Biochemist: The target is bacterial pyridoxamine 5'-phosphate oxidase: MTKEEREEFLAKPFVGIISITHPDAGRAPVASPIWYDFTPEAGVWVLTGPTSIKGKALHQAKAFAMAVQEDFLPYRYVTASGPVVEVREAERERDLRPMAHRYLGEEEGDRYTATYPDGAFGHVYRMEPRYWLTNDNNKNPNLKPA

The starting antibody Fv, numbered sequentially along each chain, is: VH: QVQLQQPGTDLVKPGASVKLSCKASGYDIDDANLHWVKQRPGQGLEWIGNIYALIDKTNQNEKFKNKATLTVDKSSSTAYMHLSSLTSEDSAVYYCAIIGIEEHYWGQGTTLTVSS VL: DIVMTQSQKFMSTSVGDRVSVTCKASQNILLVVAWYQQKPGQSPKALIYSASHRISGVPDRFTGSGSGTDFTLTISDVQSEDLTEYFCEQLFKYPYTFGGGTKLEIK

Modelled complex:
């Protein structure tokens, strides 16, 4: 994929798989589905609790990979990885509501957001993409949709 | 089962300090968002603050910023609240609680009496 | 600070009745309200979170409703053990704040 193509792909609200070096030495990485957002200016960011397995891993590794794939033909995918360059407490209006709107739409996203206590929004972990792995199966005649 | 164990009573003199304890069992204290609440007869319930044990981050009601200090000893699975410069106004029941979206676990409370 | 007001300090009721305890927030707090029961000499017991979601193990006769600024805990078919004190709490914004309490008494 070109730079523009991979950035356009990541801008879509596909569910991503985050991969993070496990906090315990010798263990396979933490890998989990997660909501993410992306812009070229902000990079890739996620919301998760600092006490979750993902949060503990992120605090130690200070880096993650995000793998995103279409769940339909032609199964295009993009992986972006790099260092975590920002960690902060999430805010209802700045972070939680926009992320919920991205995946659920305005109405359902507002309902999702409305139940969270202050302090329960988790943390923002923002990664600057430095390494990319992409595959565009539209350019492969054997995997084109019917 | 989750339990938060607090001493039942503590008696202290005015001007002294006290360190109230809250021991968690059946729950990993690193996962805890642990809160402290004060209750005096006729004054109702007052939120003192919370501590995220894993990252040692506190949020406190400004009313208690110069009165209470919240800490966690992860090795003993015990949260502490240090109260300084005690007066009769500090005589109350003090609860610890783990409070999340769905999580609501409360200790039985410590009755603190400040008396000469 | 957000003020949570329970305008009735005492309410009289009878076993088998339906009673509603109200709580008003000084500003919009969305759905971020919990309700607690406290019996004499005991710690608070959570009944409802997120305005209407019952804590596991709480009897179905306890229901929560409301949004924004006006919230209600309703007890249908009141039992003798329900004749105790109830508090609301907002968790929308630090510092968390409690209502002043409403004590249910026998008529």
């Amino acid at each position: 994929m070109t730079k523009e193509e991979r950035e356009e792909f990541l801008a879509k609200p596909f569910v991503g798989i985050i991969s993070i070096t496990h906090p315990d030495a010798g263990r396979a990485p933490v890998a989990s589905p997660i909501w993410y957002d992306f812009t070229p200016e902000a990079g890739v960011w996620v919301l998760t609790g600092p006490t979750s397995i993902k949060g503990k891993a992120l605090h130690q590794a200070k880096a993650f990979a995000m793998a995103v794939q279409e769940d339909f033909l032609p199964y295009r995918y993009v992986t972006a990885s790099g260092p975590v360059v920002e960690v902060r407490e999430a805010e209802r209006e700045r972070d939680l509501r926009p992320m919920a709107h991205r995946y659920l739409g305005e109405e359902e996203g507002d309902r999702y957001t409305a139940t969270y206590p202050d302090g329960a929004f988790g943390h923002v972990y923002r990664m600057e993409p430095r390494y990319w792995l992409t595959n565009d199966n539209n350019k492969n005649p054997n995997l084109k949709p019917a | 089962q989750v339990q938060l164990q607090q001493p039942g009573t503590d008696l202290v003199k005015p001007g002294a300090s006290v360190k109230l304890s809250c021991k968690a069992s059946g729950y990993d204290i690193d996962d805890a968002n642990l809160h402290w609440v004060k209750q005096r007869p006729g004054q109702g319930l007052e939120w003192i603050g919370n501590i995220y044990a894993l990252i040692d981050k506190t949020n406190q009601n400004e009313k208690f910023k110069n009165k209470a200090t919240l800490t966690v000893d992860k090795s003993s699975s015990t949260a502490y609240m240090h109260l300084s410069s005690l007066t009769s106004e500090d005589s109350a029941v003090y609860y610890c609680a783990i409070i999340g979206i769905e999580e609501h676990y409360w200790g039985q409370g410590t009755t603190l009496t400040v008396s000469s | 600070d957000i003020v949570m007001t329970q305008s009735q300090k005492f309410m009289s009721t009878s076993v088998g009745d339906r009673v509603s305890v109200t709580c008003k927030a000084s500003q919009n707090i969305l759905l971020v309200v919990a309700w607690y029961q406290q019996k004499p000499g005991q710690s608070p017991k959570a009944l409802i979170y997120s305005a209407s979601h019952r804590i596991s193990g709480v009897p179905d006769r306890f229901t929560g409703s409301g949004s924004g600024t006006d919230f209600t805990l309703t007890i249908s078919d009141v039992q003798s053990e329900d004749l105790t004190e109830y508090f609301c709490e907002q968790l929308f914004k630090y510092p968390y704040t409690f209502g002043g309490g409403t004590k249910l008494e026998i008529k």

Structural biologist: Every structure and outcome here is a computed view of the interface rather than a laboratory measurement.

Biochemist: With H: and L: marking the heavy and light chains, and target residues unprefixed, how does L:L31I fare?

Structural biologist: It scores below the start, which remains our reference. In CDR-L1, leucine rests against A114, and their backbones share a hydrogen bond. Isoleucine yields no reliable pose, perhaps because branching beside the backbone disturbs that pairing.

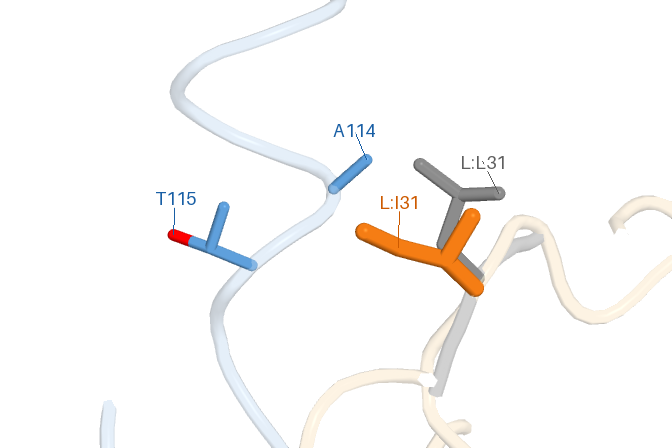
L:L31I beside A114 and T115, with the old side chain gray, the new one orange and target residues blue. Each close-up shows one of several predicted models, with close polar atoms joined by dashes; a bond that most other predictions lack is treated as absent in the text.

Biochemist: What about L:Y94L, in CDR-L3?

Structural biologist: That candidate is predicted to bind worse. Tyrosine lies against D118 and G119, with a backbone hydrogen bond to D118. Leucine may fit this polar spot poorly, though its placement is uncertain.

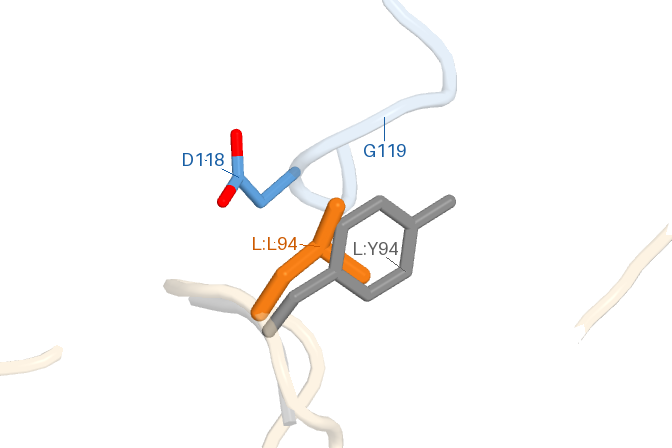
L:Y94L with target residues D118 and G119.

Biochemist: And L:L91I, in the same loop?

Structural biologist: It scores below the reference. Leucine contacts P117 and pairs backbone to backbone with D118. Moving the branch point inward leaves no trustworthy pose to inspect.

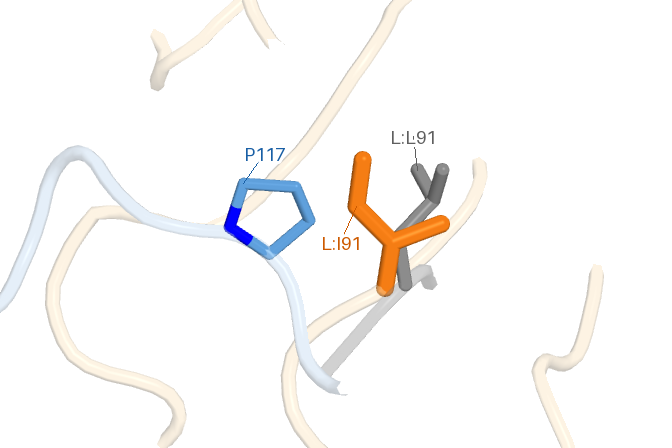
L:L91I next to the target's P117.

Biochemist: What does H:K57S do?

Structural biologist: Predicted binding gets worse. This CDR-H2 lysine forms a salt bridge with E89. The new complex is uncertain, but short, neutral serine cannot supply that charge pair, which probably matters.

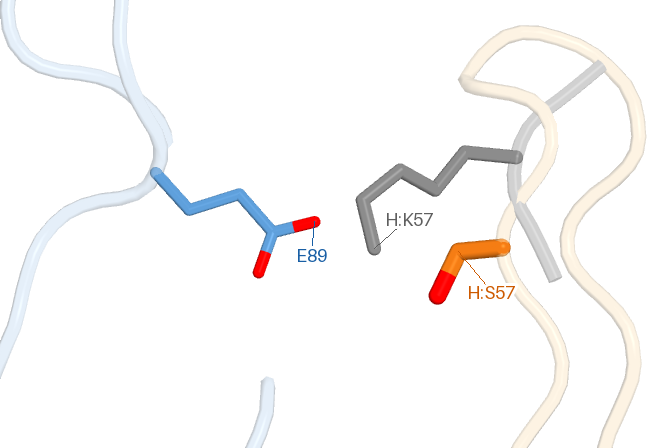
H:K57S near the target's E89.

Biochemist: How about L:Y94R?

Structural biologist: It scores above the start and becomes the reference. Arginine gives up the G119 contact, keeps the packing and backbone hydrogen bond with D118, and forms salt bridges with both E89 and D118. A positive charge seems to suit this acidic pair. L:L31 and L:V32 also gain contact with T115.

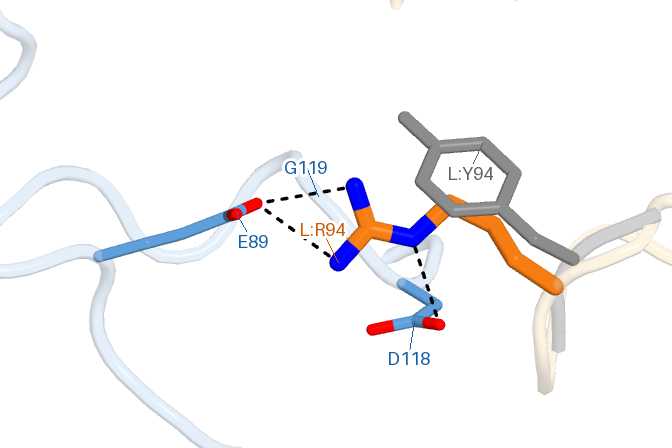
L:Y94R among target residues E89, D118 and G119.

Biochemist: What happens with L:L30Y, in CDR-L1?

Structural biologist: The candidate falls far below the reference. Leucine sits against R92 and A114, whereas the tyrosine version cannot be placed with confidence. Its ring may be too bulky here.

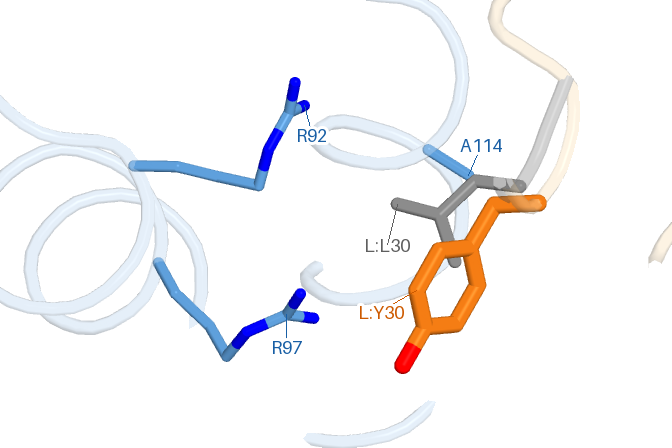
L:L30Y with the target's R92, R97 and A114.

Biochemist: And L:L30E?

Structural biologist: This swap is predicted to bind far better, so it joins the reference. Glutamate keeps the A114 contact and trades packing against R92 for a salt bridge with R97, in a target helix. That apparently outweighs having the negative E93 close by.

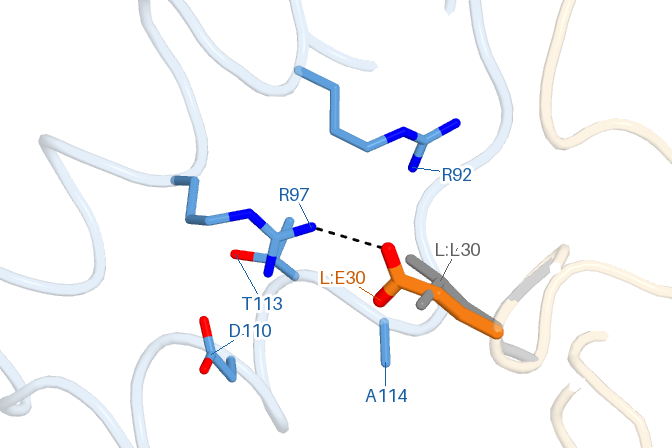
L:L30E amid target residues R92, R97, D110, T113 and A114.

Biochemist: What comes of L:L91A?

Structural biologist: It scores level with the reference, which keeps leucine. Alanine preserves both the P117 contact and the backbone bond to D118, suggesting that leucine's extra carbons add little.

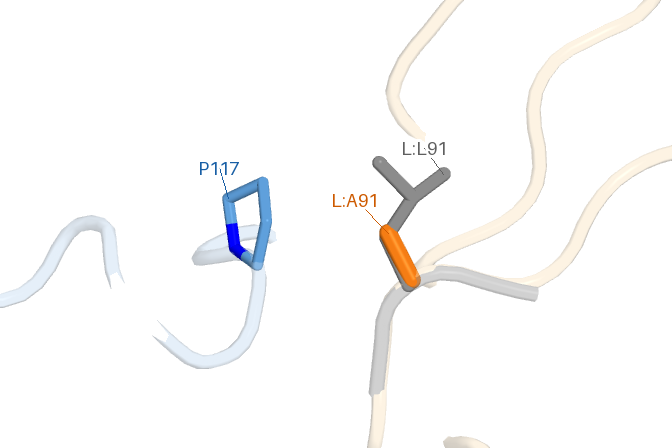
L:L91A beside the target's P117.

Biochemist: Where does L:R94G land?

Structural biologist: Far below the reference. Glycine retains the backbone bond to D118 but loses the packing and salt bridges, the likely cause. Elsewhere, H:I55 parts from target H59 and L:V32 from T115, while H:K57 gains packing against E89 and L:Y96 shifts its hydrogen bond from D118's backbone to its side chain.

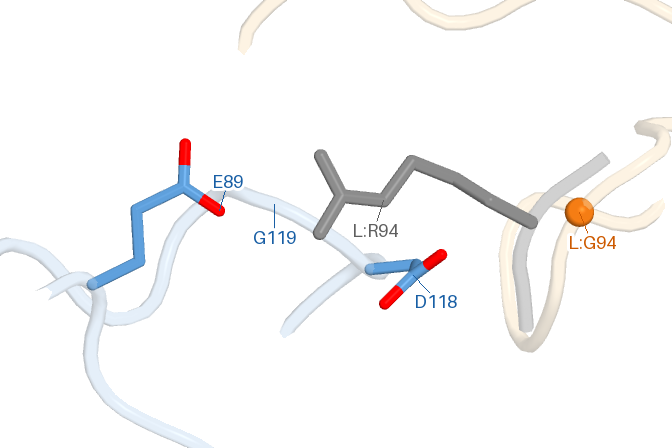
L:R94G with target residues E89, D118 and G119.

Biochemist: And the reversal, L:R94Y?

Structural biologist: It is predicted to bind worse, so arginine stays. Tyrosine regains G119 but forfeits the salt bridges, and H:I55 loses touch with target H59. This again points to the value of the charge.

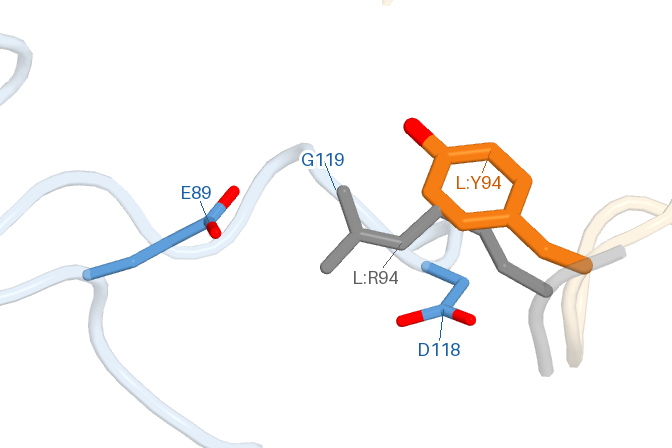
L:R94Y alongside the target's E89, D118 and G119.

Biochemist: What about H:N59Y, in CDR-H2?

Structural biologist: That scores far below the reference. Asparagine only grazes E89, while tyrosine presses against it. The added contact doesn't explain the drop.

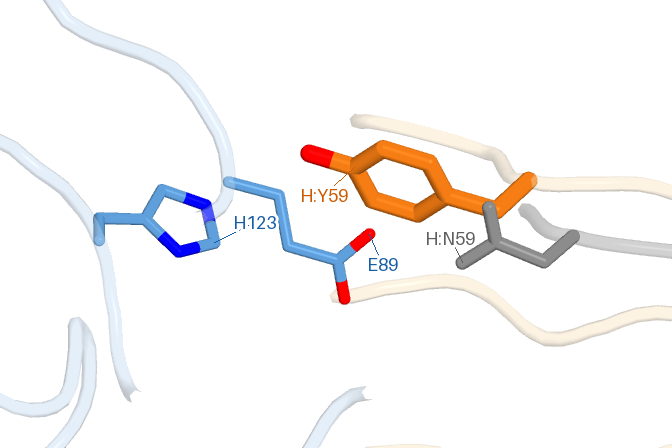
H:N59Y near target residues E89 and H123.

Biochemist: How does L:V32S do?

Structural biologist: Predicted binding is far worse. This CDR-L1 valine nestles against the target loop at T115, Y116 and P117. Serine gives no dependable pose, plausibly because a small polar group cannot replace that nonpolar surface.

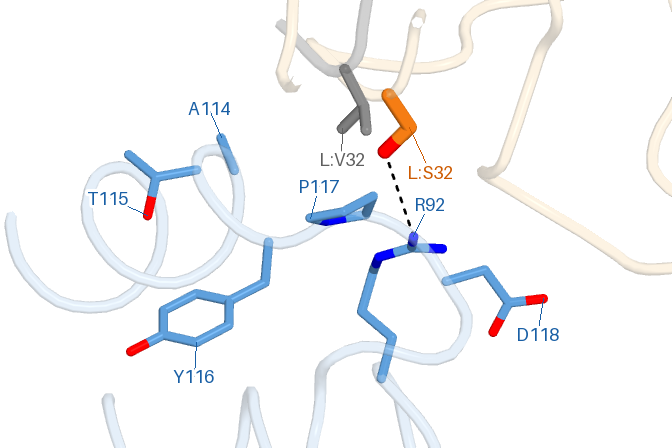
L:V32S with the target's R92 and A114 through D118.

Biochemist: What if H:Y52L, H:I101T, L:F92Y and L:K93S come together?

Structural biologist: The combination scores above the reference and replaces it. In CDR-H2, H:L52 still touches P50 but lacks tyrosine's hydrogen bond to the G119 backbone. In CDR-H3, H:T101 has no steady contact where isoleucine met Y116 and P117. In CDR-L3, L:Y92 keeps the packing and backbone bond with R92, and L:S93 merely brushes D118, as lysine did. H:I55 also loses contact with target H59 and H123. These changes don't explain the gain, and this candidate alone cannot credit any one swap.

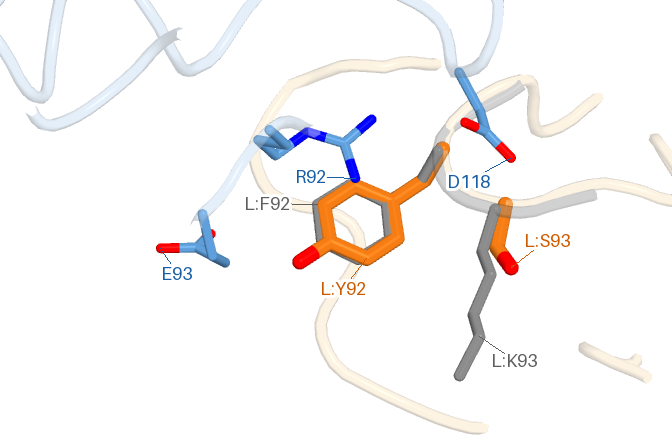
L:F92Y and L:K93S with target residues R92, E93 and D118.

Biochemist: And H:D31G, H:I55V, L:S50T and L:Y92G together?

Structural biologist: They score far below the new reference, with no reliable pose. Beforehand, H:D31 in CDR-H1 forms a salt bridge with K56, H:I55 touches P50, L:S50 in CDR-L2 meets T115, and L:Y92 lies against R92. The glycines remove side chains and may loosen their loops, but the blame cannot be divided.

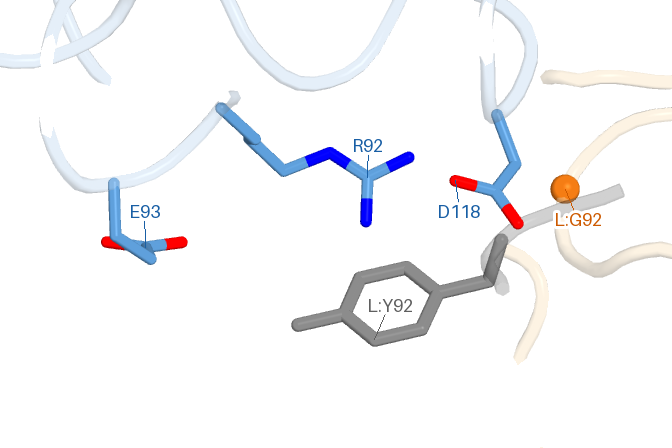
L:Y92G beside the target's R92, E93 and D118.

Biochemist: What does L:L91V give?

Structural biologist: Worse predicted binding, although the P117 contact and D118 backbone bond survive. L:V32 loses T115, L:R94 loses its backbone bond to D118, L:Y96 switches from D118's backbone to its side chain, and L:S50 gains a hydrogen bond to the T115 backbone. With alanine tolerated and isoleucine also worse, branching at the beta carbon looks like the problem.

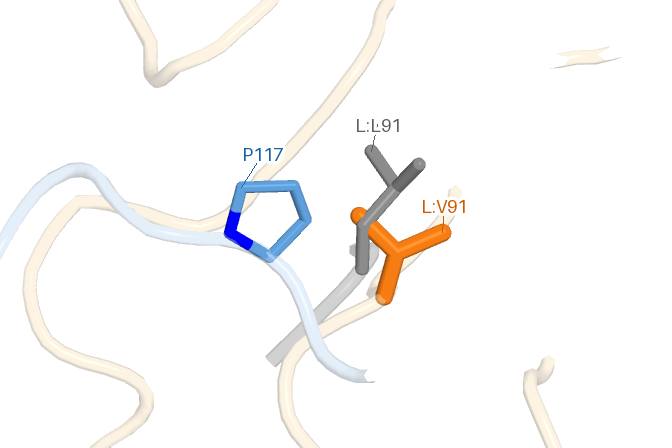
L:L91V against the target's P117.

Biochemist: And L:S93K?

Structural biologist: Restoring lysine scores below the reference. Serine therefore seems to help in this background, but both residues only skim D118, so the contacts don't say why.

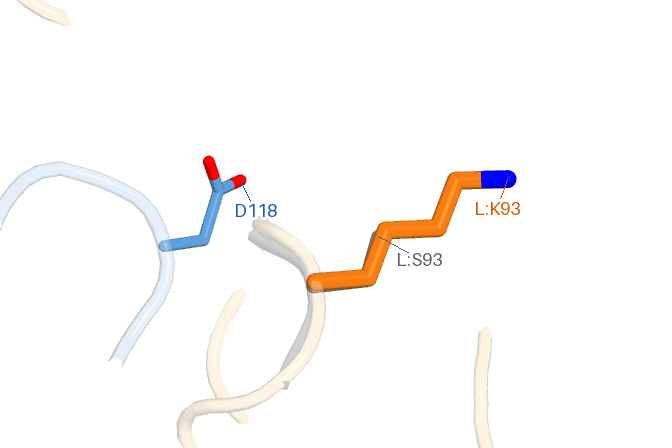
L:S93K near the target's D118.

Biochemist: Which candidate is best overall?

Structural biologist: The one carrying H:Y52L, H:I101T, L:L30E, L:F92Y, L:K93S and L:Y94R. Its interface is modelled confidently, and it is predicted to bind far better than the start. Its sequence is: VH: QVQLQQPGTDLVKPGASVKLSCKASGYDIDDANLHWVKQRPGQGLEWIGNILALIDKTNQNEKFKNKATLTVDKSSSTAYMHLSSLTSEDSAVYYCAIIGTEEHYWGQGTTLTVSS VL: DIVMTQSQKFMSTSVGDRVSVTCKASQNIELVVAWYQQKPGQSPKALIYSASHRISGVPDRFTGSGSGTDFTLTISDVQSEDLTEYFCEQLYSRPYTFGGGTKLEIK

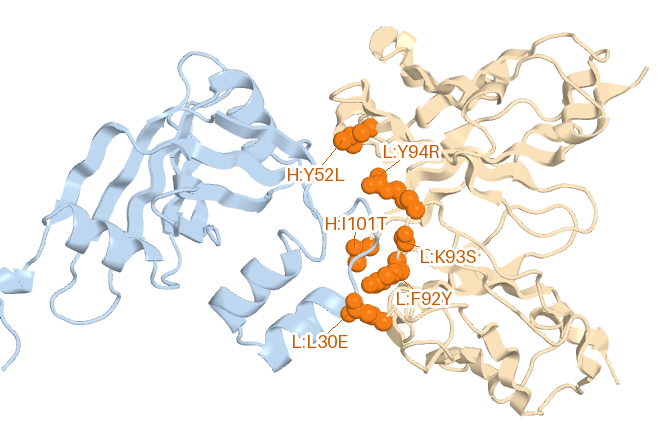
The whole final complex, with the target pale blue, the binder pale orange and side chains that differ from the start as orange spheres.

Biochemist: So what does this target want from a binder?

Structural biologist: The predictions favor matched charges around a closely held target loop, T115 to D118. They prefer glutamate at L:30 facing R97, arginine at L:94 bridging E89 and D118, and lysine at H:57 pairing with E89.

Along A114 to P117, they favor nonpolar side chains: leucine at L:31, valine at L:32, and leucine or alanine at L:91, with backbone hydrogen bonds to A114 and D118. Serine is preferred to lysine at L:93. The aromatic ring at L:92 against R92 and the H:D31 bridge to K56 persist, though neither is tested alone.

They disfavor beta-branched replacements at L:31 and L:91, tyrosine at L:30 or H:59, serine at L:32, and loss of the positive charge at L:94 or H:57.